# Tuning an antibody interface on a bacterial SCP-domain protein

The target is a bacterial SCP orthologue domain-containing protein from Actinomycetes, and the sequence used here may be just one domain of it.

Target sequence: MPAQPIPAEELRAAVEPVRAWLAGEAEQPPRAAVGAAVKTSARWLAQQAPGRSVEVRVPPHVAVQCIAGPRHTRGTPPNVVETDAATWLRLATGTLDWATAAADGKLTASGNRADLSGHLPLSPLSPSGRHRGQKPSPG

The binder is an antibody Fv, starting from these heavy-chain and light-chain sequences: VH: QVQLVQSGAEVKKPGASVKVSCKASGYDFTYSTSHWVRQAPGQGLEWMGRIAFYTGRTKYAPRLQDRVTMTRDTSTSTVYMELSSLRSEDTAVYYCARLGDDNKDYWGQGTTVTVSS VL: DVVMTQSPLSLPVTLGQPASISCKSSQSVVKYGRYTDFNWFQQRPGQSPRRLIYEVSIRDSGVPDRFSGSGSGTDFTLKISRVEAEDVGVYYCMQIVQLPNTFGQGTRLEIK

Computed backbone of the complex, before any changes:
């Protein structure tokens, strides 16, 4: 069950084939490249901010649980973030910020804790020299 | 409903320039790549270049790069292709095409440019 | 430039019969060591082109399942299992791995 640790270098390598597309500078890469980028980046987030308080869904590629905090119990609204692949990757790389994506209807976030703005972009992918972005918040 | 609507047909003399517009509606093309493709009468398709709508950056086919300019206007969701120093072999139908995030292509209706003396 | 060579250039077909169009690239259309980025387009008479197949073999939405794509390396094929009257037009292969992006010469499909 425990996933192998994902090094930052593996995350950067998985995302590199999609970067031009995310910026609107190239055609969409093949589906396998998009899927690899999505799976690796979502799993990297779950590794850096472990927990079960938020579920991130990027169908059909991946769903992960992340973020420390009270666990969801049956009978209350779950904390869920759902996006398509392009939106997820733009959030992860910092091309698109959370507030803009939410305002434009490019993601759905339901539940009181379904705000990932403090965890995005992912620091290895940040456009400003690939250094730290926003850090995961322990719950 | 997604539409790409191009400007109307043009008749030009050799040495002139033409500017064709392509206006998008019905979809958010912020991160799209806009391509221009032309087709001379009875001939195949020729890729001319593309412009990234988000950044405004362009790439042109090398044999046209000295004569083609592509621009965009974000406030009107419109891209433009200008071809200068027209020759008779530039007589063609000019198409714009955009790709959305759903990996689906969209094409304009085509703009006929006729270059004759 | 990557040269895309189609054969045949003219393809008369009896209605209801299969059709096959070949496209050869002058160099590999593989990106990042393993991703093949190769497309097929259809242009019906008097219409703008539309994409039929991307990534060698994946049909675009709304494309009938009688269309299929295959191939590897530098050799690619578009097949129509049973040609219908609406399939009349010109078919182009295209690579988008290298700039300039390039099309094949086109194959004109006609009902005989």
């Amino acid at each position: 069950m425990p996933a192998q640790p994902i090094p930052a270098e593996e995350l950067r390598a998985a995302v590199e084939p999609v970067r031009a597309w995310l910026a609107g500078e190239a055609e969409q890469p093949p589906r396998a490249a998009v899927g690899a980028a999505v799976k690796t980046s979502a799993r990297w987030l779950a590794q850096q901010a472990p927990g079960r308080s938020v579920e991130v869904r990027v169908p059909p590629h991946v769903a992960v649980q992340c973020i420390a905090g009270p666990r969801h119990t049956r009978g209350t609204p779950p904390n869920v973030v759902e996006t398509d692949a392009a939106t997820w990757l733009r959030l992860a790389t910092g091309t698109l910020d959370w507030a803009t994506a939410a305002a434009d209807g490019k993601l759905t976030a339901s539940g009181n804790r379904a705000d990932l703005s403090g965890h995005l972009p992912l620091s290895p992918l940040s456009p400003s020299g690939r250094h730290r972005g926003q850090k995961p918040s322990p719950g | 409903q997604v539409q790409l609507v191009q400007s109307g047909a043009e008749v030009k003399k050799p040495g002139a320039s033409v500017k064709v517009s392509c206006k998008a509606s019905g979809y958010d093309f912020t991160y799209s790549t806009s391509h221009w493709v032309r087709q001379a009468p009875g001939q195949g398709l020729e890729w001319m270049g593309r412009i990234a709508f988000y950044t405004g950056r362009t790439k042109y086919a090398p044999r046209l790069q000295d004569r083609v300019t592509m621009t965009r206007d974000t406030s009107t969701s419109t891209v433009y292709m200008e071809l200068s120093s027209l020759r008779s072999e530039d007589t063609a139908v000019y198409y714009c095409a955009r790709l959305g995030d759903d990996n689906k292509d969209y094409w304009g209706q085509g703009t006929t440019v006729t270059v004759s003396s | 430039d990557v040269v895309m060579t189609q054969s045949p250039l003219s393809l008369p077909v009896t209605l209801g019969q299969p059709a096959s169009i070949s496209c050869k690239s002058s160099q590999s259309v593989v990106k990042y060591g393993r991703y093949t980025d190769f497309n097929w387009f259809q242009q019906r008479p008097g219409q703008s082109p539309r994409r039929l197949i991307y990534e060698v073999s994946i049909r675009d939405s709304g494309v009938p399942d009688r269309f299929s794509g295959s191939g590897s390396g530098t050799d690619f094929t578009l097949k129509i299992s049973r040609v219908e009257a609406e399939d009349v037009g010109v078919y182009y292969c295209m690579q988008i791995v290298q700039l300039p992006n390039t099309f094949g010469q086109g194959t004109r499909l006609e009902i005989k």

The site centers on a target loop, G24 to P30, which runs from a glycine through an acidic stretch to a pair of prolines. Helices flank it, and R90, T95 and K106 lie nearby. Residues are numbered sequentially along each chain, rather than by an antibody convention.

All structures and binding effects here are computed, so experiments could tell a different story. Each candidate carries one or more swaps and is compared with the incumbent, the best design so far.

## 1. Light-chain Y32->I/Y35->M

With light-chain Y32->I/Y35->M, predicted affinity decreases. Both swaps replace a tyrosine in CDR-L1 with a nonaromatic, hydrophobic side chain. Neither this candidate nor the starting design can be placed reliably on the target, so contacts cannot explain the result, and neither swap can be blamed alone. The starting design remains the incumbent.

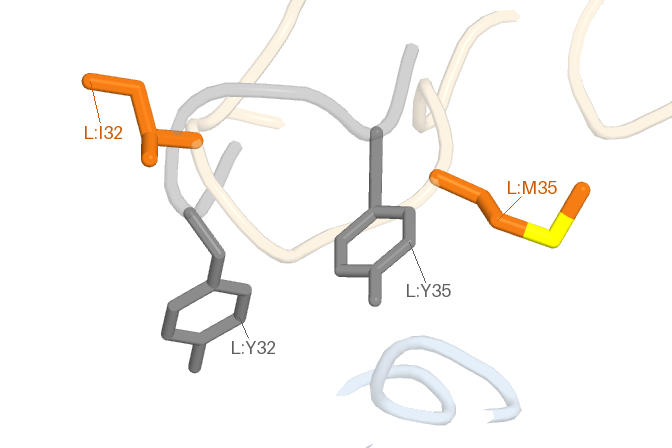
Light-chain Y32->I/Y35->M is shown with the old binder laid onto the new pose, old side chains in gray and new ones in orange, while target residues, blue in close-ups, are too distant to appear. In every panel, a dashed line is a polar contact in that particular model; the text goes by what most predictions agree on, which may be fewer bonds.

## 2. Heavy-chain Y31->Q

Heavy-chain Y31->Q is disfavored by the calculation. Glutamine can still form hydrogen bonds from this CDR-H1 position, but it lacks tyrosine's broad ring. The binding geometry is uncertain both before and after, so the cost cannot be traced to a particular contact. Y31 stays.

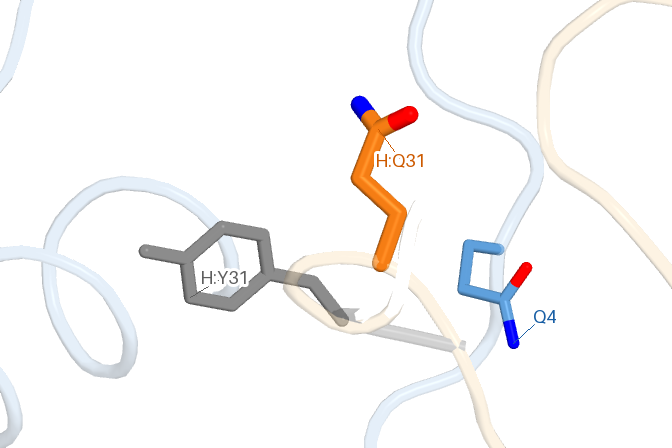
Heavy-chain Y31->Q is shown with target Q4, with the old binder laid onto the new pose.

## 3. Light-chain D37->Y

Light-chain D37->Y is predicted to improve binding greatly. The antibody now takes up a well-defined position, with the new CDR-L1 tyrosine resting against target P29 and P30.

Proline rings make good partners for aromatic side chains and offer little to a charged aspartate. Removing a negative charge near an acidic loop may also help, although the aspartate's earlier surroundings are unknown. This candidate becomes the incumbent.

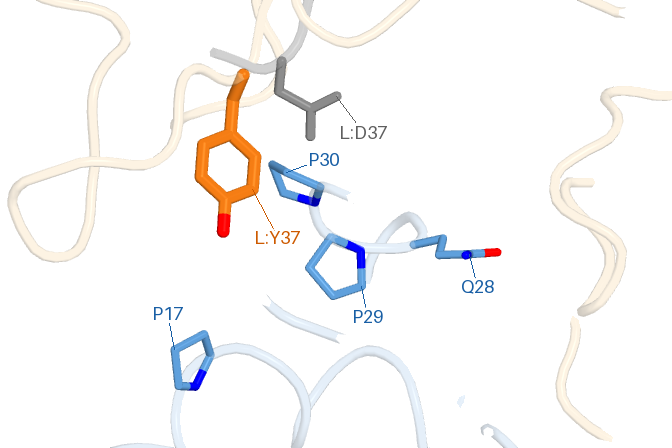
Light-chain D37->Y is shown with target P17, Q28, P29 and P30.

## 4. Heavy-chain Y31->V

Predicted affinity decreases sharply with heavy-chain Y31->V. In the incumbent, the tyrosine lies against target R90 and T95, beside the central loop. With valine, the model no longer settles on a reliable complex.

A short, branched side chain probably cannot cover the surface that the ring does. Glutamine also fares poorly here, which suggests that neither polarity nor hydrophobicity alone replaces tyrosine. The swap is dropped.

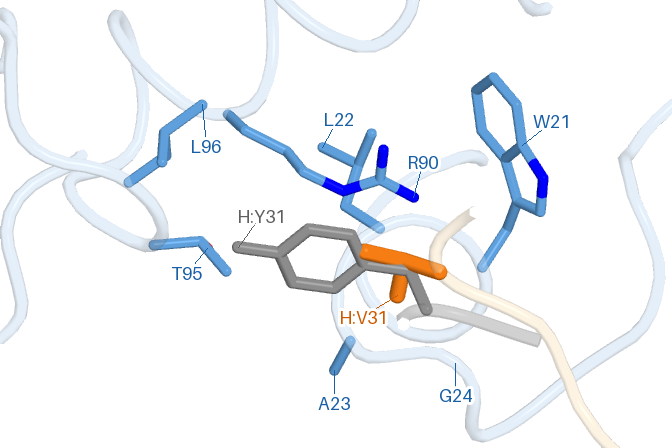
Heavy-chain Y31->V is laid onto the incumbent's pose, among target W21 to G24, R90, T95 and L96.

## 5. Heavy-chain R50->N

The calculation disfavors heavy-chain R50->N. This CDR-H2 arginine lies along target E25 and hydrogen-bonds to its backbone, whereas asparagine only grazes that residue.

Heavy-chain T33 picks up a hydrogen bond to the E25 backbone, apparently without making up the loss. Arginine's reach, and perhaps its positive charge beside an acidic loop, seem to suit the position. R50 is retained.

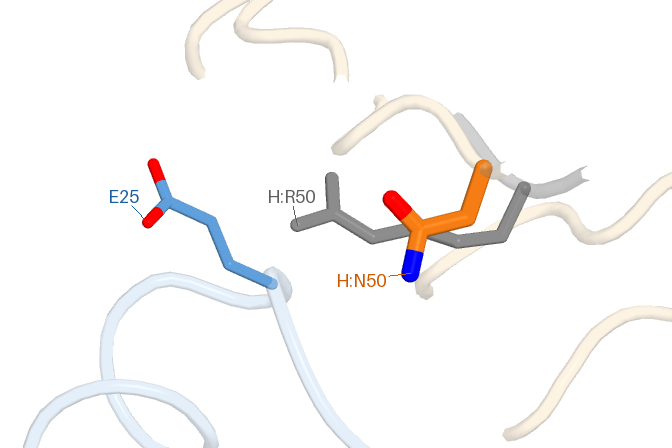
Heavy-chain R50->N is shown beside target E25.

## 6. Light-chain E55->Y

Light-chain E55->Y leaves predicted affinity about the same. The CDR-L2 glutamate contacts target P30 and R31 and hydrogen-bonds to the R31 backbone. Tyrosine instead bonds to the Q28 backbone and lies across Q28, P29 and P30.

Elsewhere, heavy-chain T33 gains contact with target E25 and a hydrogen bond to its backbone, while heavy-chain H35 loses its bond to target E27. Light-chain Y35 and Y37 also lose contact with target A32 and P30, respectively. The gains and losses appear to cancel, and the incumbent keeps E55.

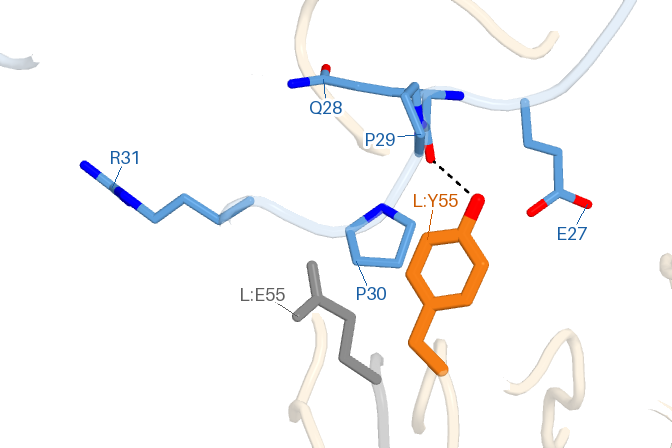
Light-chain E55->Y is shown along target E27 to R31.

## 7. Heavy-chain Y31->S/T33->S

Heavy-chain Y31->S/T33->S is predicted to impair binding severely. In the incumbent, Y31 meets target R90 and T95, while T33 hydrogen-bonds to the backbone of target G24 and A26. With serines at both positions, the antibody's placement becomes uncertain.

Losing the ring could be enough, given the result with valine at position 31. However, serine also lacks threonine's methyl group, and the two effects cannot be separated here. Neither swap is kept.

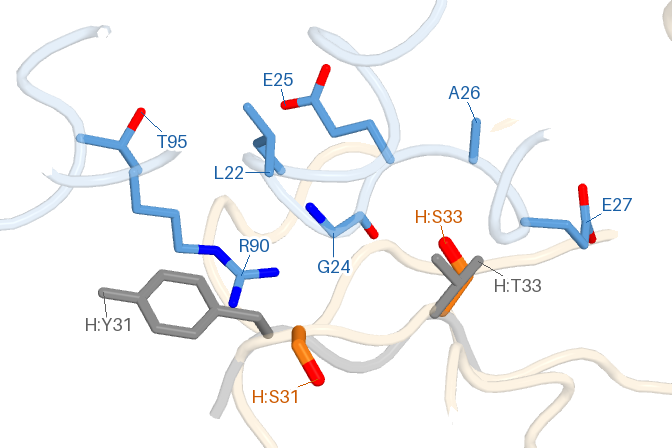
Heavy-chain Y31->S/T33->S is laid onto the incumbent's pose, with target L22, G24 to E27, R90 and T95.

## 8. Heavy-chain A52->S

With heavy-chain A52->S, predicted affinity increases. The CDR-H2 alanine sits against target G24 and E25. Serine preserves those contacts and adds hydrogen bonds to the backbone of A23 and G24, although light-chain I58 loses touch with target R31.

The likely lesson is that a small side chain facing exposed backbone can benefit from a hydroxyl, which supplies hydrogen bonding with little extra bulk. Heavy-chain S52 joins light-chain Y37 in the new incumbent.

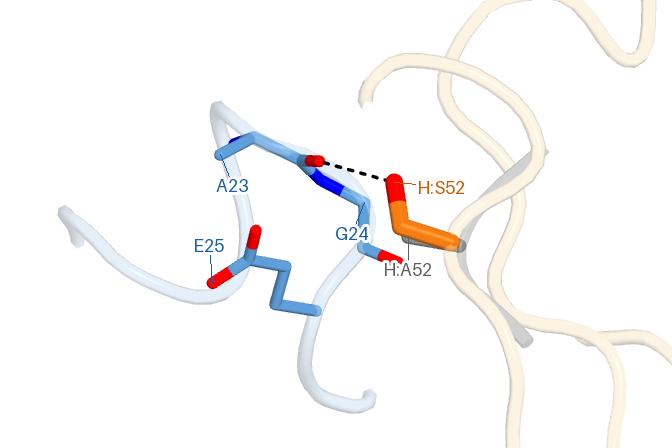
Heavy-chain A52->S is shown with target A23, G24 and E25.

## 9. Light-chain Y32->M

Light-chain Y32->M is disfavored by the calculation. Both side chains contact target P17. The candidate even adds contacts elsewhere: heavy-chain H35 with target E27, heavy-chain T55 with E25, and light-chain I58 with R31.

These contacts do not account for the decline. One possibility is that a rigid, flat ring fits against proline better than a flexible methionine does. The incumbent keeps Y32.

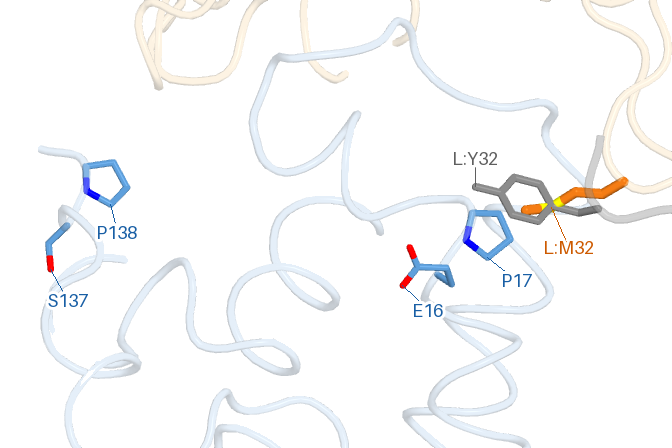
Light-chain Y32->M is shown with target E16, P17, S137 and P138.

## 10. Light-chain Y37->M

Predicted affinity decreases with light-chain Y37->M. Methionine touches target P30 just as tyrosine does, so the difference is not a matter of losing a partner.

Tyrosine outperforms both aspartate and methionine at this position. That pattern suggests a preference for an aromatic face against proline, beyond simply avoiding a charge. Y37 stays.

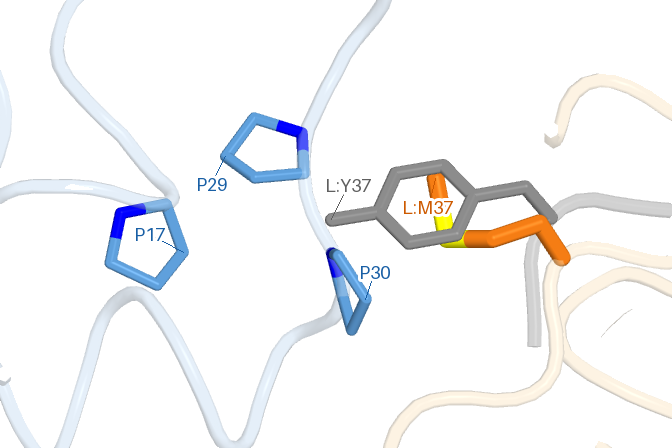
Light-chain Y37->M is shown with target P17, P29 and P30.

## 11. Heavy-chain T33->N/light-chain Y32->G

Together, heavy-chain T33->N/light-chain Y32->G are predicted to impair binding. Asparagine keeps threonine's hydrogen bond to the target A26 backbone but loses the bond to G24. Glycine gives up tyrosine's contact with target P17 and finds no lasting replacement.

Heavy-chain R50 and S52 also fit less closely against target E25, and S52 loses its bond to the A23 backbone. New contacts from heavy-chain Y31 to target T95 and heavy-chain T55 to E25 do not appear to compensate. Either swap could contribute to the decline, and both are discarded.

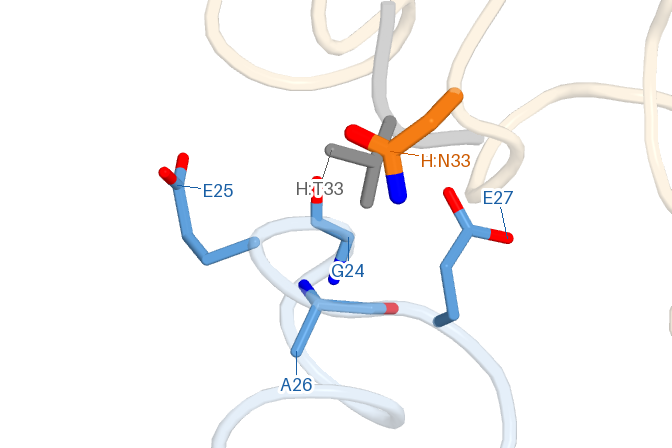
Heavy-chain T33->N is shown beside target G24 to E27.

## 12. Light-chain I96->T

Light-chain I96->T is essentially neutral in the calculation. The CDR-L3 isoleucine rests against target E27, and threonine keeps that contact while adding a hydrogen bond. Light-chain I58 also regains contact with target R31.

An extra hydrogen bond need not bring a net gain, since polar groups must shed water to form it. That trade may be at work here. The incumbent retains I96.

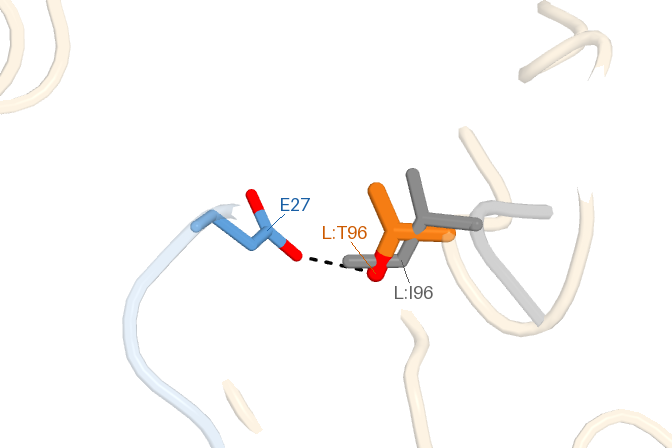
Light-chain I96->T is shown next to target E27.

## 13. Heavy-chain T33->V

With heavy-chain T33->V, predicted affinity decreases. Valine has nearly the same shape as threonine, with a methyl in place of the hydroxyl. It nestles against target G24, E25 and A26, but the hydrogen bonds to the G24 and A26 backbone disappear.

In the heavy chain, R50 also loses its close fit with target E25, while S52 and Y54 lose their bonds to the backbone of target A23 and T95, respectively. Heavy-chain Y31 gains contact with T95, as does light-chain I58 with R31. The comparison suggests that threonine's shape is not enough without its hydroxyl, and T33 stays.

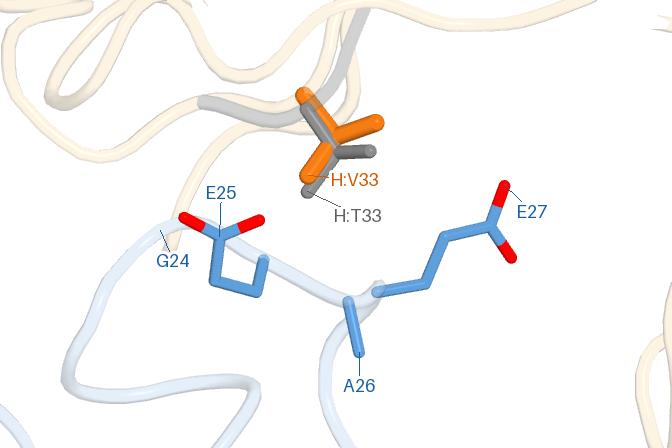
Heavy-chain T33->V is shown with target G24, E25, A26 and E27.

## 14. Heavy-chain L99->S/light-chain V29->L

The calculation favors heavy-chain L99->S/light-chain V29->L. The CDR-H3 leucine presses against target E27 and Q28, whereas serine only brushes E27. Light-chain position 29 makes no persistent target contact as either valine or leucine. Elsewhere, heavy-chain T33 now fits against target A26, and light-chain I58 meets R31.

The contacts offer no clear explanation. A smaller, polar residue may give the acidic loop more room, or light-chain L29 may support CDR-L1 from within. Neither swap is tested alone, so neither can take the credit. Both pass into the new incumbent.

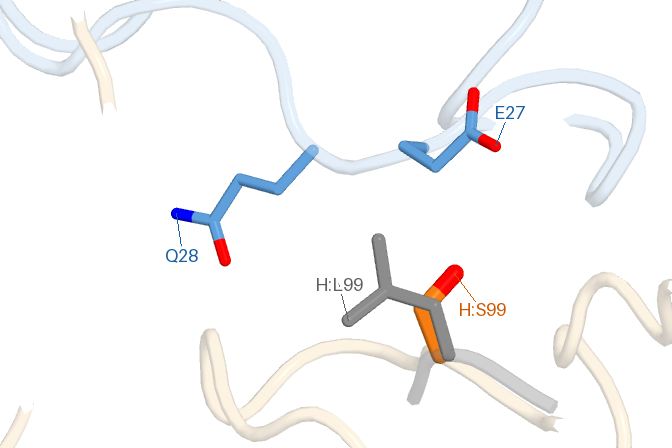
Heavy-chain L99->S is shown with target E27 and Q28.

## 15. Heavy-chain T33->N

Heavy-chain T33->N, this time on its own, is predicted to impair binding. Like threonine, asparagine contacts target A26 and hydrogen-bonds to the G24 and A26 backbone.

The differences lie among its heavy-chain neighbors. R50 trades close packing with target E25 for a salt bridge, T55 gains contact with E25, and S99 gains a hydrogen bond to E27. Meanwhile, S52 loses its bond to the target A23 backbone and its fit against G24. That A23 bond also vanishes in candidates 11 and 13, hinting that threonine helps hold the loop where S52 can engage it. The incumbent stands.

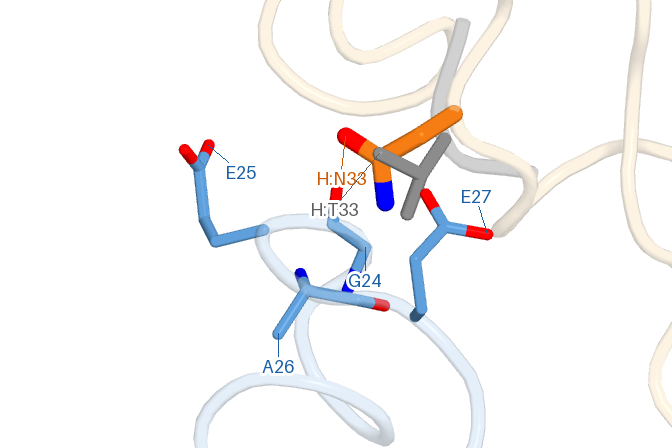
Heavy-chain T33->N is shown along the target loop from G24 to E27.

## What this target wants from a binder

The best design overall is candidate 14, which carries heavy-chain A52->S/L99->S and light-chain V29->L/D37->Y. Its predicted binding is far better than the starting design's, and its interface is modelled with confidence.

Final sequences: VH: QVQLVQSGAEVKKPGASVKVSCKASGYDFTYSTSHWVRQAPGQGLEWMGRISFYTGRTKYAPRLQDRVTMTRDTSTSTVYMELSSLRSEDTAVYYCARSGDDNKDYWGQGTTVTVSS VL: DVVMTQSPLSLPVTLGQPASISCKSSQSLVKYGRYTYFNWFQQRPGQSPRRLIYEVSIRDSGVPDRFSGSGSGTDFTLKISRVEAEDVGVYYCMQIVQLPNTFGQGTRLEIK

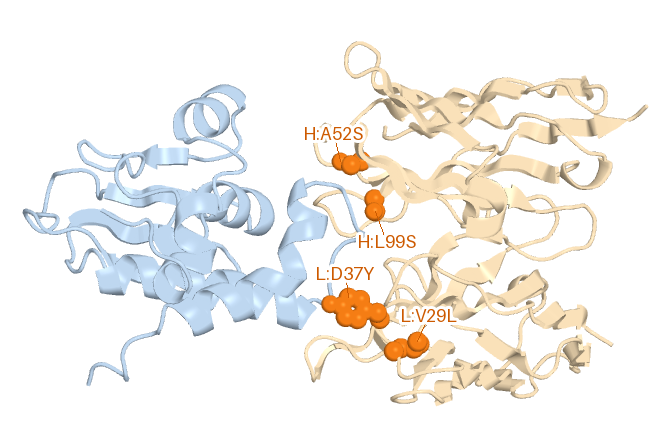
The whole final complex is shown with the target in pale blue, the binder in pale orange and the side chains that differ from the start as orange spheres.

The predictions favor aromatic rings against the target's prolines. Light-chain Y37 meets P30, Y32 meets E16 and P17, and Y35 spans P17, P30, A32 and A33, though Y35 is never tested alone. Beside the loop, heavy-chain Y31 rests against target R90, and every candidate that replaces it is disfavored.

Along the target backbone from A23 to A26, the calculation prefers small hydroxyl-bearing side chains: threonine at heavy-chain 33 and serine at heavy-chain 52. Target E25 is best served by the long arginine at heavy-chain 50. Heavy-chain S99 and light-chain L29 are supported only as a pair.

Complementary charges complete the modelled interface, with salt bridges from heavy-chain R57, D101 and D28 to target E25, R90 and K106, respectively, although no swap tests them. Light-chain positions 55 and 96 each tolerate the alternative tried.

The predictions argue against trading the interface tyrosines for smaller or more flexible residues, shortening heavy-chain R50, or putting aspartate at light-chain 37. They also argue against valine or asparagine at heavy-chain 33, where this target seems to want both a compact shape and a hydroxyl.